# Tuning a nanobody against a Streptomyces polyketide cyclase

The target is a polyketide cyclase from Streptomyces.

Target sequence: MSGSIAQGTSQTHGNAHILHFLVRLPKRMEDVWPAVATPEGLSGWCTAVGFLQPRLDGAVSLPELGSGRVTAWDVDRVAEYTLEGGGRLRFHLERDGDTASVLRFTREFRGEGENEAVWRTRFERLIEYLGRG

Starting nanobody (numbered sequentially, not by an antibody scheme): EVQLQESGGGLVQAGGSLRLSCAASGSILSKNENGWYRQAPGKQREVVAVILSDGETLYVDSVKGRFTISRDNAKNTVYLQMNSLKPEDTAVYYCNVRYVENSIRKEWGKGTLVTVSS

Predicted starting complex, target first:
């Protein structure tokens, strides 16, 4: 099974934006988890990572997006990073049978420069990253 | 337009201390994230410490307990107090500021060299 990317409803309220994606992945959620929950994983497909303390309320710095805290952490299922000035990134993995998973992704941010196309390209890289495995 | 200038680097023996300063050409530091980064020879630049707009401080594990980032808004300066220095702390240290106008912007200083001898 190859991966697929579906975009959910995006919302704009003033300068604030919310993007939603649903990404079907041909790997179990336990095998996807490192891609969204480790410096090596995130830097391989998503964005550079300065540091990440992998626990609730751990420190995180993403040089391209900002620094802040881990605001949700449920191993194999949820990683959420809330960044000053850089908004929020939420990765929520769900099991999809024995060999696959679904990633529910929410991006909240303010300002300009990010859009659906940027994140679709990143998720194409995620699918490729996991296939190299 | 923001300009940043680091100072305070130098040669120090292991176990010693240094205080780095980063002066800004405008009053941009007080409401924004500021950071200290370092780049050792042959390595990529890495974040060391961050101070957020509300004053909260964040550190990479390798310096936690030894380094302290602080900000003096009256002097428009951010500092890095480095204690218990080790040879592996040898690097060029850079400060930055991250701020939002129409988009996220980052401004960097030119760097100051810290050499820790064994």
């Amino acid at each position: 099974m190859s991966g697929s990317i579906a975009q959910g409803t995006s919302q704009t309220h003033g300068n604030a934006h919310i993007l939603h994606f649903l990404v079907r992945l041909p790997k179990r959620m336990e095998d996807v988890w490192p891609a969204v929950a480790t410096p090596e994983g995130l830097s391989g497909w998503c964005t550079a990572v300065g540091f990440l303390q992998p626990r609730l309320d751990g420190a995180v710095s993403l040089p391209e997006l900002g620094s802040g805290r881990v605001t949700a952490w449920d191993v194999d299922r949820v990683a959420e990073y809330t960044l000053e000035g850089g908004g929020r990134l939420r990765f929520h993995l769900e099991r999809d049978g024995d060999t696959a998973s679904v990633l529910r992704f929410t991006r909240e941010f303010r300002g300009e420069g990010e859009n659906e196309a940027v994140w679709r390209t990143r998720f194409e890289r995620l699918i490729e990253y996991l296939g190299r495995g | 337009e923001v300009q940043l200038q680091e100072s305070g680097g130098g040669l120090v023996q292991a176990g010693g201390s240094l205080r780095l300063s980063c002066a800004a050409s405008g009053s941009i530091l007080s409401k924004n994230e500021n950071g200290w980064y370092r780049q050792a020879p042959g390595k990529q630049r890495e974040v060391v410490a961050v101070i957020l707009s509300d004053g909260e401080t964040l550190y990479v594990d390798s310096v936690k307990g030894r380094f302290t980032i602080s900000r003096d808004n009256a002097k428009n300066t951010v500092y890095l107090q480095m204690n218990s220095l080790k040879p592996e702390d040898t690097a060029v240290y850079y400060c930055n500021v991250r701020y939002v106008e129409n988009s996220i912007r980052k401004e960097w200083g030119k760097g100051t060299l810290v050499t820790v001898s064994s």

All structures and binding effects here are computed rather than measured, and only experiments could confirm them.

## Leucine 52 to phenylalanine

Leu52, in the binder's CDR2 loop, rests against the target's Ser67 and Glu84. Judged against the starting design, the phenylalanine mutant's predicted hold on the target is far looser.

No reliable bound arrangement emerges, so there are no new contacts to inspect. One possibility is that the rigid aromatic ring is too large for a space that leucine fits. The starting design remains the current lead.

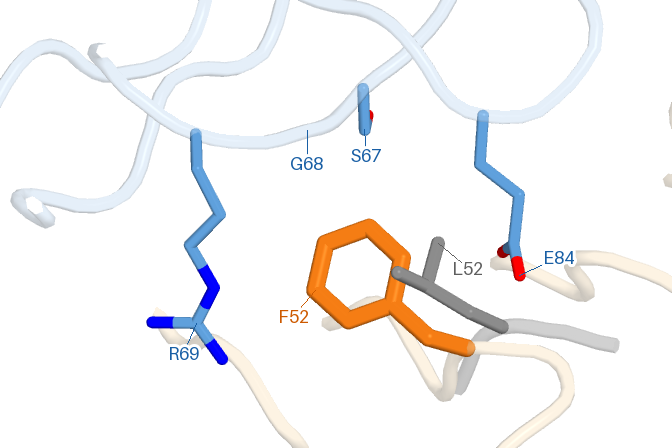
Leucine 52 to phenylalanine, with the old side chain gray, the new one orange, and the target's Ser67, Gly68, Arg69 and Glu84 blue. In every panel, a dashed line is a polar contact in that particular model; some don't hold up in repeat predictions, and the text doesn't count them.

## Leucine 52 to isoleucine

Isoleucine matches the size of the binder's Leu52, beside the target's Ser67 and Glu84, but branches closer to the backbone. For this mutant, we'd expect binding to be much weaker than the current lead's.

Ile52 still touches Glu84 but loses Ser67, and the binder's Asp54 replaces its Glu33 as the like charge near Glu84. The site seems to depend on side-chain shape, with hydrophobicity alone being insufficient. Leu52 stays.

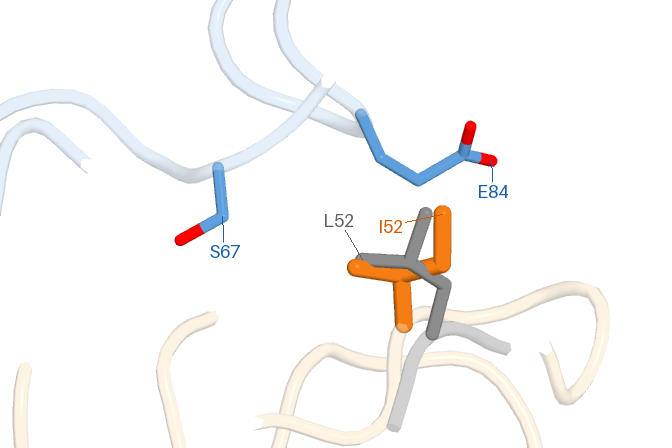
Leucine 52 to isoleucine, beside the target's Ser67 and Glu84.

## Arginine 98 to phenylalanine

Arg98, in the binder's CDR3, hydrogen-bonds to the backbone of the target's Pro63 and lies against Gly66. For binding to the target, phenylalanine here is predicted to be beneficial.

Phe98 gives up the hydrogen bond and settles along the target's Glu64, Leu65 and Gly66. Glycine leaves the backbone accessible to a flat ring, and this broader packing probably outweighs the lost bond. The mutant becomes the current lead.

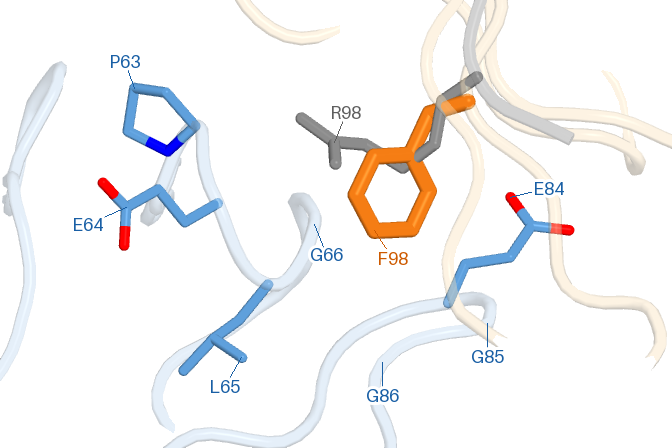
Arginine 98 to phenylalanine, with the target's Pro63 to Gly66 and Glu84 to Gly86.

## Leucine 58 to alanine

In the current lead, Leu58 of CDR2 contacts the target's Phe51, Ala59, Ser67 and Gly68. Changing it to alanine decreases the binder's predicted affinity.

Ala58 reaches only Phe51. A methyl group covers much less of this largely uncharged patch, which likely explains the loss. Leu58 is retained.

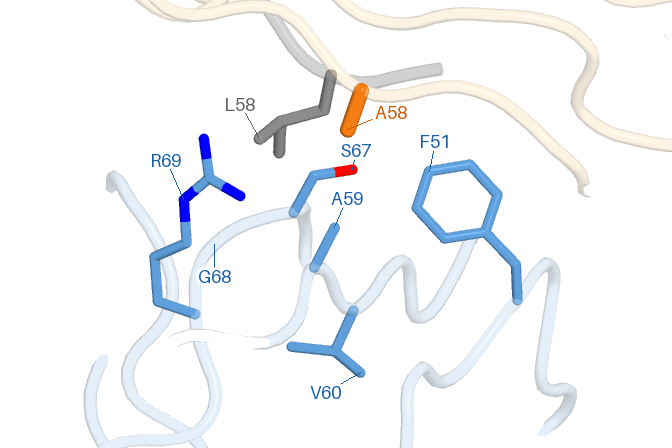
Leucine 58 to alanine, among the target's Phe51, Ala59, Ser67 and Gly68.

## Leucine 58 to methionine

Methionine puts a longer, more flexible chain where the binder's Leu58 meets the target's Phe51, Ala59, Ser67 and Gly68. Compared with the current lead, this mutant's modelled hold is neither firmer nor looser.

Met58 keeps Phe51, Ala59 and Gly68, and trades Ser67 for the target's Arg69. Together with the alanine result, this suggests that the position needs hydrophobic bulk but allows some variety in shape. The lead keeps leucine.

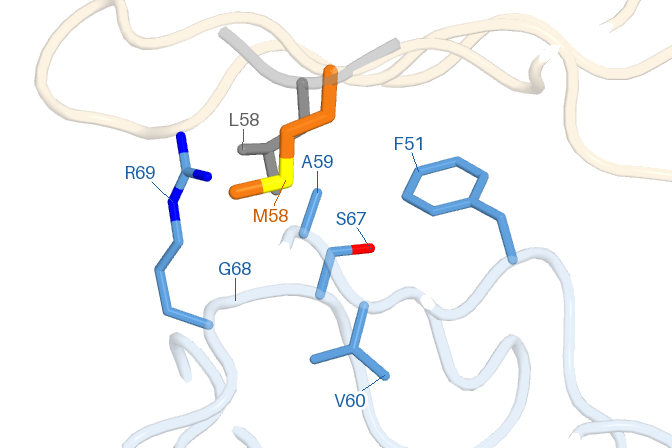
Leucine 58 to methionine, among the target's Phe51, Ala59, Ser67, Gly68 and Arg69.

## Tyrosine 59 to glutamate

The binder's Tyr59, in CDR2, only grazes the target's Phe51 and Gln53. With glutamate here, we'd expect weaker binding than the current lead's.

Glu59 makes no lasting contact with the target. Elsewhere, the binder's Val50 loses the target's Ser67, while the binder's Lys106 gains a hydrogen bond to the target's Pro63 backbone. Tyrosine may help position its neighbours, though the contacts do not clearly explain the result. The change is dropped.

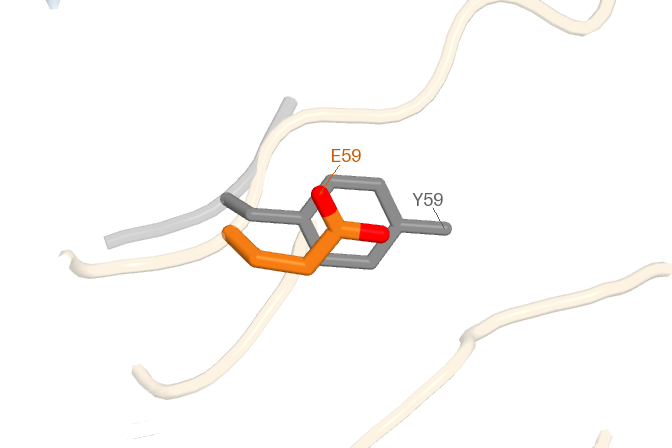
Tyrosine 59 to glutamate, with no target residue near enough to draw.

## Isoleucine 104 to arginine

Ile104, in the binder's CDR3, leans on the target's Leu65. For binding, the change to arginine is predicted to be strongly detrimental.

Arg104 finds no stable partner, and the nanobody shifts on the target. The binder's Leu58, Val100 and Asn102 lose their contacts with the target's Ala59, Gly85 and Glu112, respectively. A long, charged side chain probably cannot sit where the compact hydrophobic one does, unsettling the wider interface. Ile104 stays.

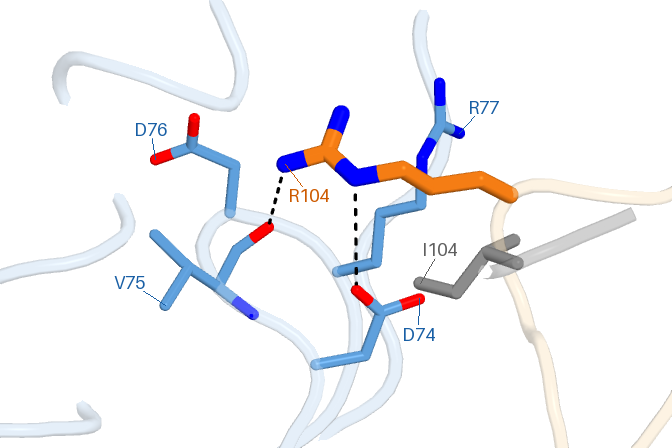
Isoleucine 104 to arginine, with the old binder laid onto the new pose and the target's Asp74, Val75, Asp76 and Arg77 drawn.

## Glutamate 56 to aspartate

Glu56, in the binder's CDR2, forms a salt bridge with the target's Arg69. Shortening it to aspartate increases the binder's computed affinity.

Asp56 makes the same salt bridge, so the contacts alone do not account for the gain. Plausibly, the shorter chain places the charge better or gives up less freedom of movement on binding. Asp56 joins Phe98 in the current lead.

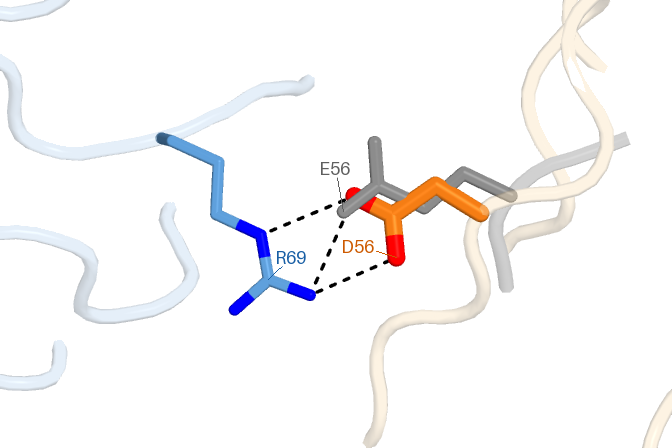
Glutamate 56 to aspartate, opposite the target's Arg69.

## Leucine 52 to arginine

This change brings a positive charge to where the binder's Leu52 touches the target's Ser67 and Glu84. Set against the current lead, the mutant's predicted grip is looser.

Arg52 forms a salt bridge with Glu84 and lies against it and the target's Gly68, but loses Ser67, as isoleucine does. The new charge pair apparently cannot make up for leucine's fit and the cost of drawing charged groups out of water. Leu52 is kept.

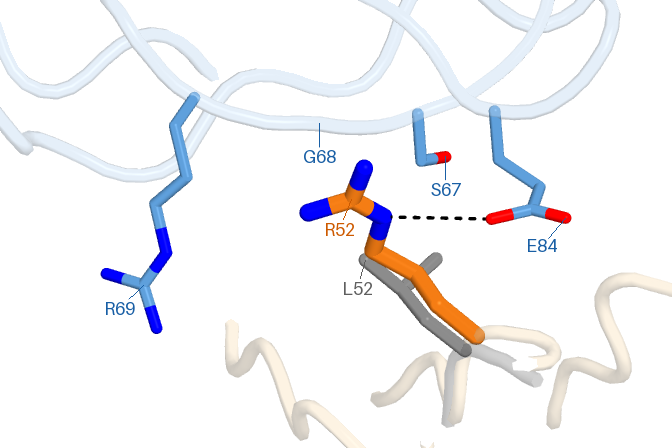
Leucine 52 to arginine, with the target's Ser67, Gly68, Arg69 and Glu84.

## Lysine 106 to arginine

Lys106, in the binder's CDR3, makes a salt bridge with the target's Glu64. For the arginine mutant, we'd expect binding to be stronger than the current lead's.

Arg106 forgoes that bridge, instead resting on the target's Pro63 and hydrogen-bonding to its backbone. The binder's Ile104 also loses its contact with the target's Leu65. Arginine's flat guanidinium group can pack and donate hydrogen bonds at once, which may be worth more here than the charge pair. The current lead now carries Asp56, Phe98 and Arg106.

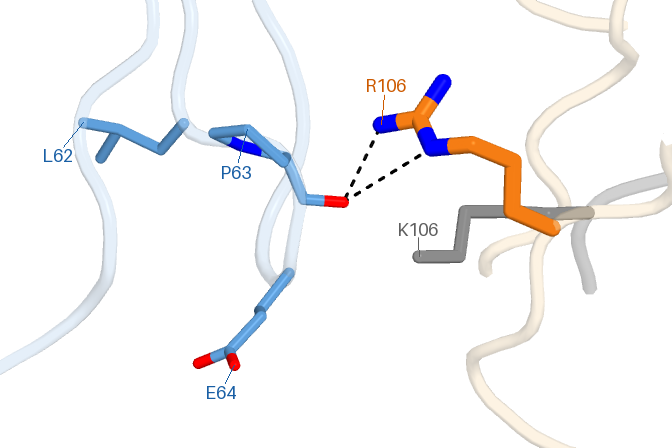
Lysine 106 to arginine, alongside the target's Leu62, Pro63 and Glu64.

## Serine 53 to alanine

Ser53, in the binder's CDR2, hydrogen-bonds to the target's Glu84 through both its backbone and its hydroxyl. For binding, alanine here is predicted to be neutral.

Ala53 keeps the backbone bond. The binder's Asp54 adds a backbone bond to Glu84, while bringing its own negative charge close, and the backbone of the binder's Glu101 bonds to the target's Asn15. The hydroxyl seems dispensable, or these additions offset its loss. The lead retains Ser53.

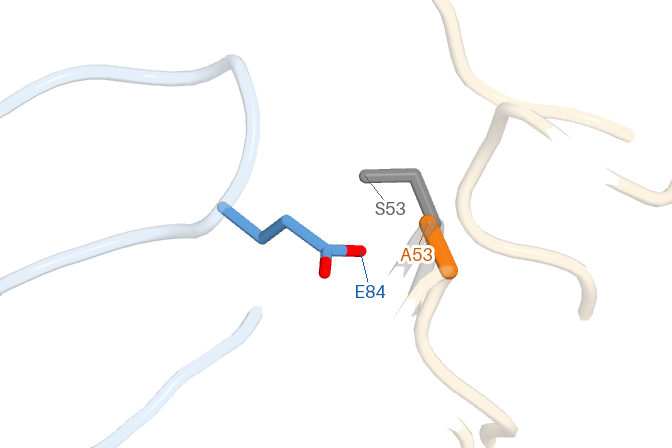
Serine 53 to alanine, next to the target's Glu84.

## Serine 103 to lysine

The binder's Ser103, in CDR3, makes only glancing contact with the target's Glu112. Changing it to lysine leaves the predicted affinity essentially unaltered.

Despite the nearby acid, Lys103 forms no persistent contact and probably points into solvent. Placing opposite charges in the same neighbourhood does not guarantee a salt bridge. Ser103 stays.

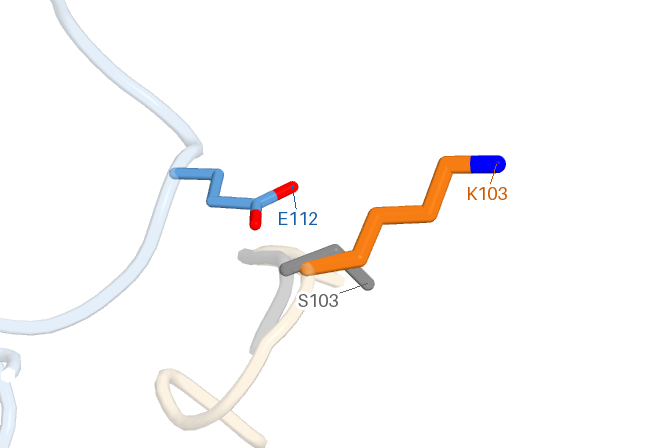
Serine 103 to lysine, with the target's Glu112.

## Arginine 106 to tyrosine

The binder's Arg106 lies on the target's Pro63 and donates a hydrogen bond to its backbone. Judged against the current lead, the tyrosine mutant's modelled hold is far looser.

The complex cannot be placed with confidence, so any explanation is tentative. Tyrosine is also flat and can donate a hydrogen bond, but it lacks the positive charge and flexibility that lysine and arginine bring near the target's Glu64. Arg106 is kept.

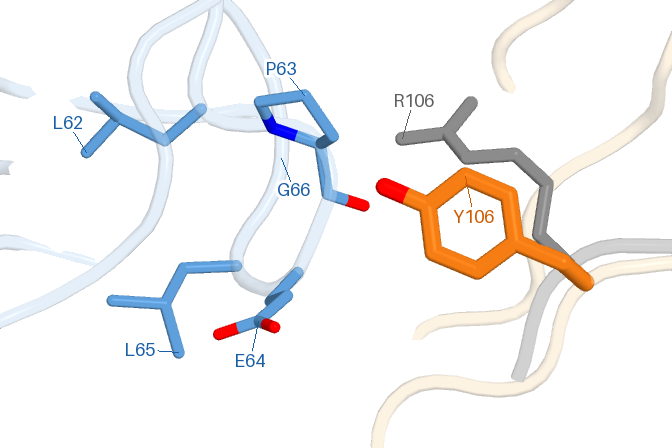
Arginine 106 to tyrosine, with the mutant laid onto the earlier design's pose beside the target's Leu62 to Gly66.

## Asparagine 102 to aspartate

Asn102, in the binder's CDR3, shares a backbone-to-backbone hydrogen bond with the target's Glu112. For the aspartate mutant, we'd expect binding on par with the current lead's.

Asp102 loses the bond and only brushes Glu112. That this costs so little suggests the bond is a minor part of the interface. The change is not carried forward.

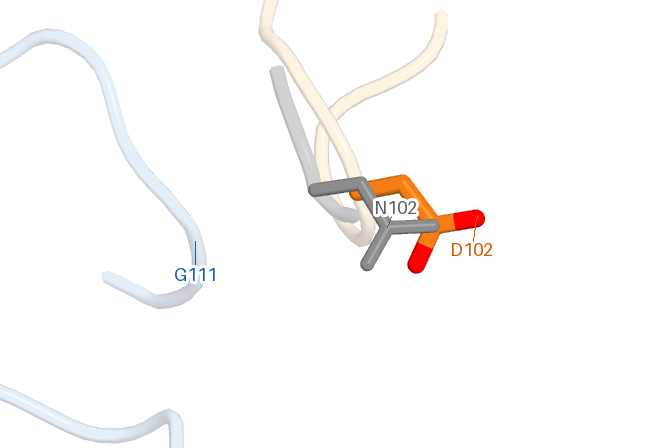
Asparagine 102 to aspartate, near the target's Gly111.

## Aspartate 56 to serine

The binder's Asp56 is paired with the target's Arg69 in a salt bridge. For binding to the target, the change to serine is computed to be detrimental.

Short and uncharged, Ser56 has no sustained contact with the target. Since both glutamate and aspartate engage Arg69, negative charge appears to be the main requirement here, with length as a refinement. Asp56 remains.

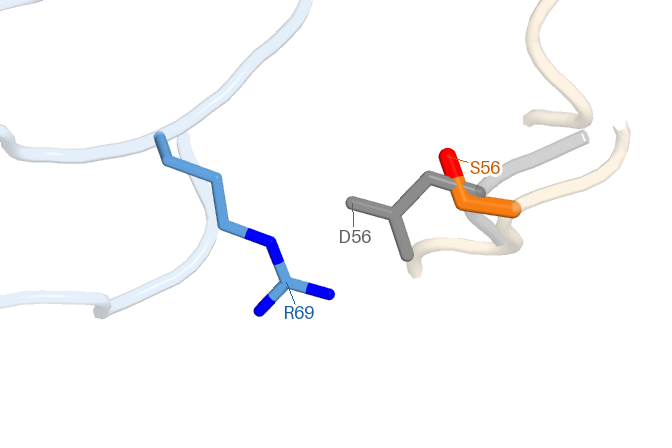
Aspartate 56 to serine, with the target's Arg69.

## Isoleucine 104 to asparagine

In the current lead, Ile104 only skims the target's Glu64, Glu112 and Glu114. Replacing it with asparagine lowers the binder's predicted affinity.

Asn104 gains a hydrogen bond to the backbone of Glu112, and the binder's Val100 meets the target's Glu84, but the binder's Leu58 loses contact with the target's Arg69. These exchanges give no clear cause. As arginine also fares poorly, hydrophobic isoleucine may help shape CDR3 even when it has little contact with the target. Ile104 is retained.

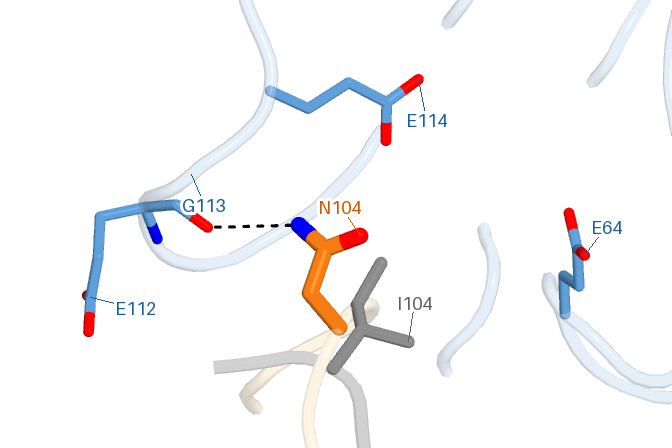
Isoleucine 104 to asparagine, with the target's Glu64, Glu112, Gly113 and Glu114.

## Arginine 106 to leucine

Leucine offers a purely hydrophobic side chain where the binder's Arg106 touches and hydrogen-bonds to the target's Pro63. Relative to the current lead, this mutant's predicted hold is much looser.

As with tyrosine, no trustworthy bound structure results. Both uncharged replacements do badly, which suggests that the position needs a long, positively charged hydrogen-bond donor. Arg106 stays.

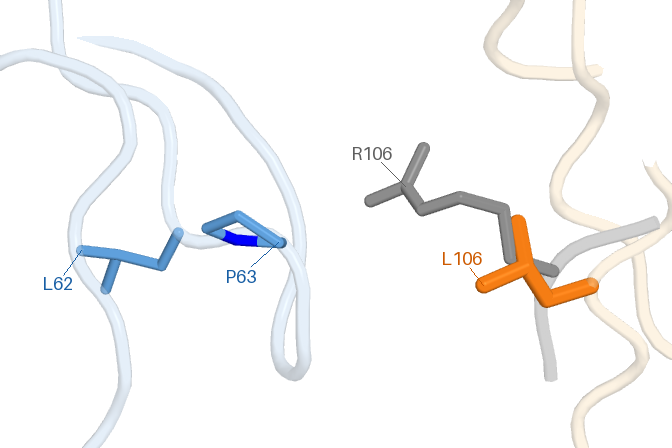
Arginine 106 to leucine, with the mutant laid onto the earlier design's pose beside the target's Leu62 and Pro63.

## Asparagine 102 to leucine

This change puts a nonpolar side chain in place of the binder's Asn102, whose backbone bonds to that of the target's Glu112. We'd expect the mutant to bind about as well as the current lead.

Leu102 loses the bond and makes only faint contact with the target's Gly111 and Glu112. With acidic and hydrophobic replacements both tolerated, this side chain probably matters little. The lead keeps Asn102.

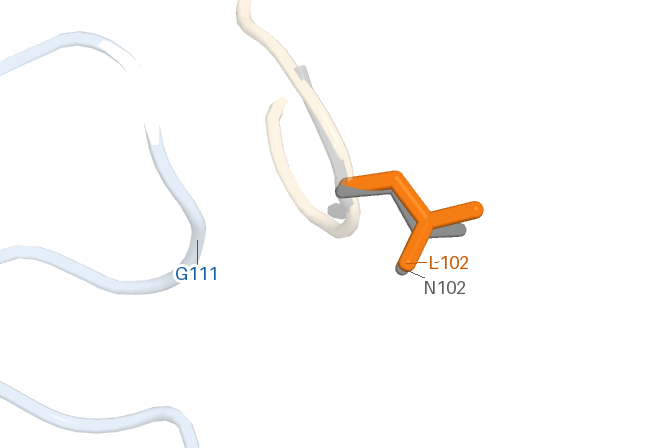
Asparagine 102 to leucine, near the target's Gly111.

## The resulting design

The best design overall combines arginine 98 to phenylalanine, glutamate 56 to aspartate and lysine 106 to arginine. It is predicted to bind far better than the starting nanobody, and its interface is modelled with confidence.

Final sequence: EVQLQESGGGLVQAGGSLRLSCAASGSILSKNENGWYRQAPGKQREVVAVILSDGDTLYVDSVKGRFTISRDNAKNTVYLQMNSLKPEDTAVYYCNVFYVENSIRREWGKGTLVTVSS

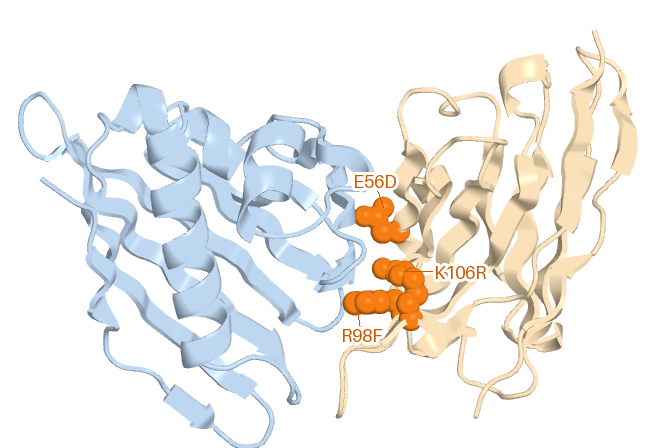
The whole final complex, with the target pale blue, the binder pale orange and the side chains that differ from the start as orange spheres.

## What this target wants from a binder

Along the target's stretch from Pro63 to Gly66, the predictions favor an aromatic ring at binder position 98 and a long, positive side chain at 106, with arginine ahead of lysine. In CDR2, they favor an acid at 56, preferably aspartate, facing the target's Arg69. They also favor leucine at binder position 52, against the target's Ser67 and Glu84, and leucine or methionine at 58, over the target's Phe51 and Ala59.

Other modelled contacts come from positions left untested. The binder's Glu33 and Val50 engage the target's Ser67, while its framework residues Val47 and Val60 rest on the target's Phe51.

The predictions argue against reshaping the binder's Leu52, trimming Leu58, removing the charge at 56 or 106, making Ile104 polar or charged, and turning Tyr59 into an acid. Binder positions 53, 102 and 103 tolerate the changes tried but gain nothing from them. Overall, the predictions favor side chains that fit the local shape, and an added salt bridge or hydrogen bond is no assurance of improvement.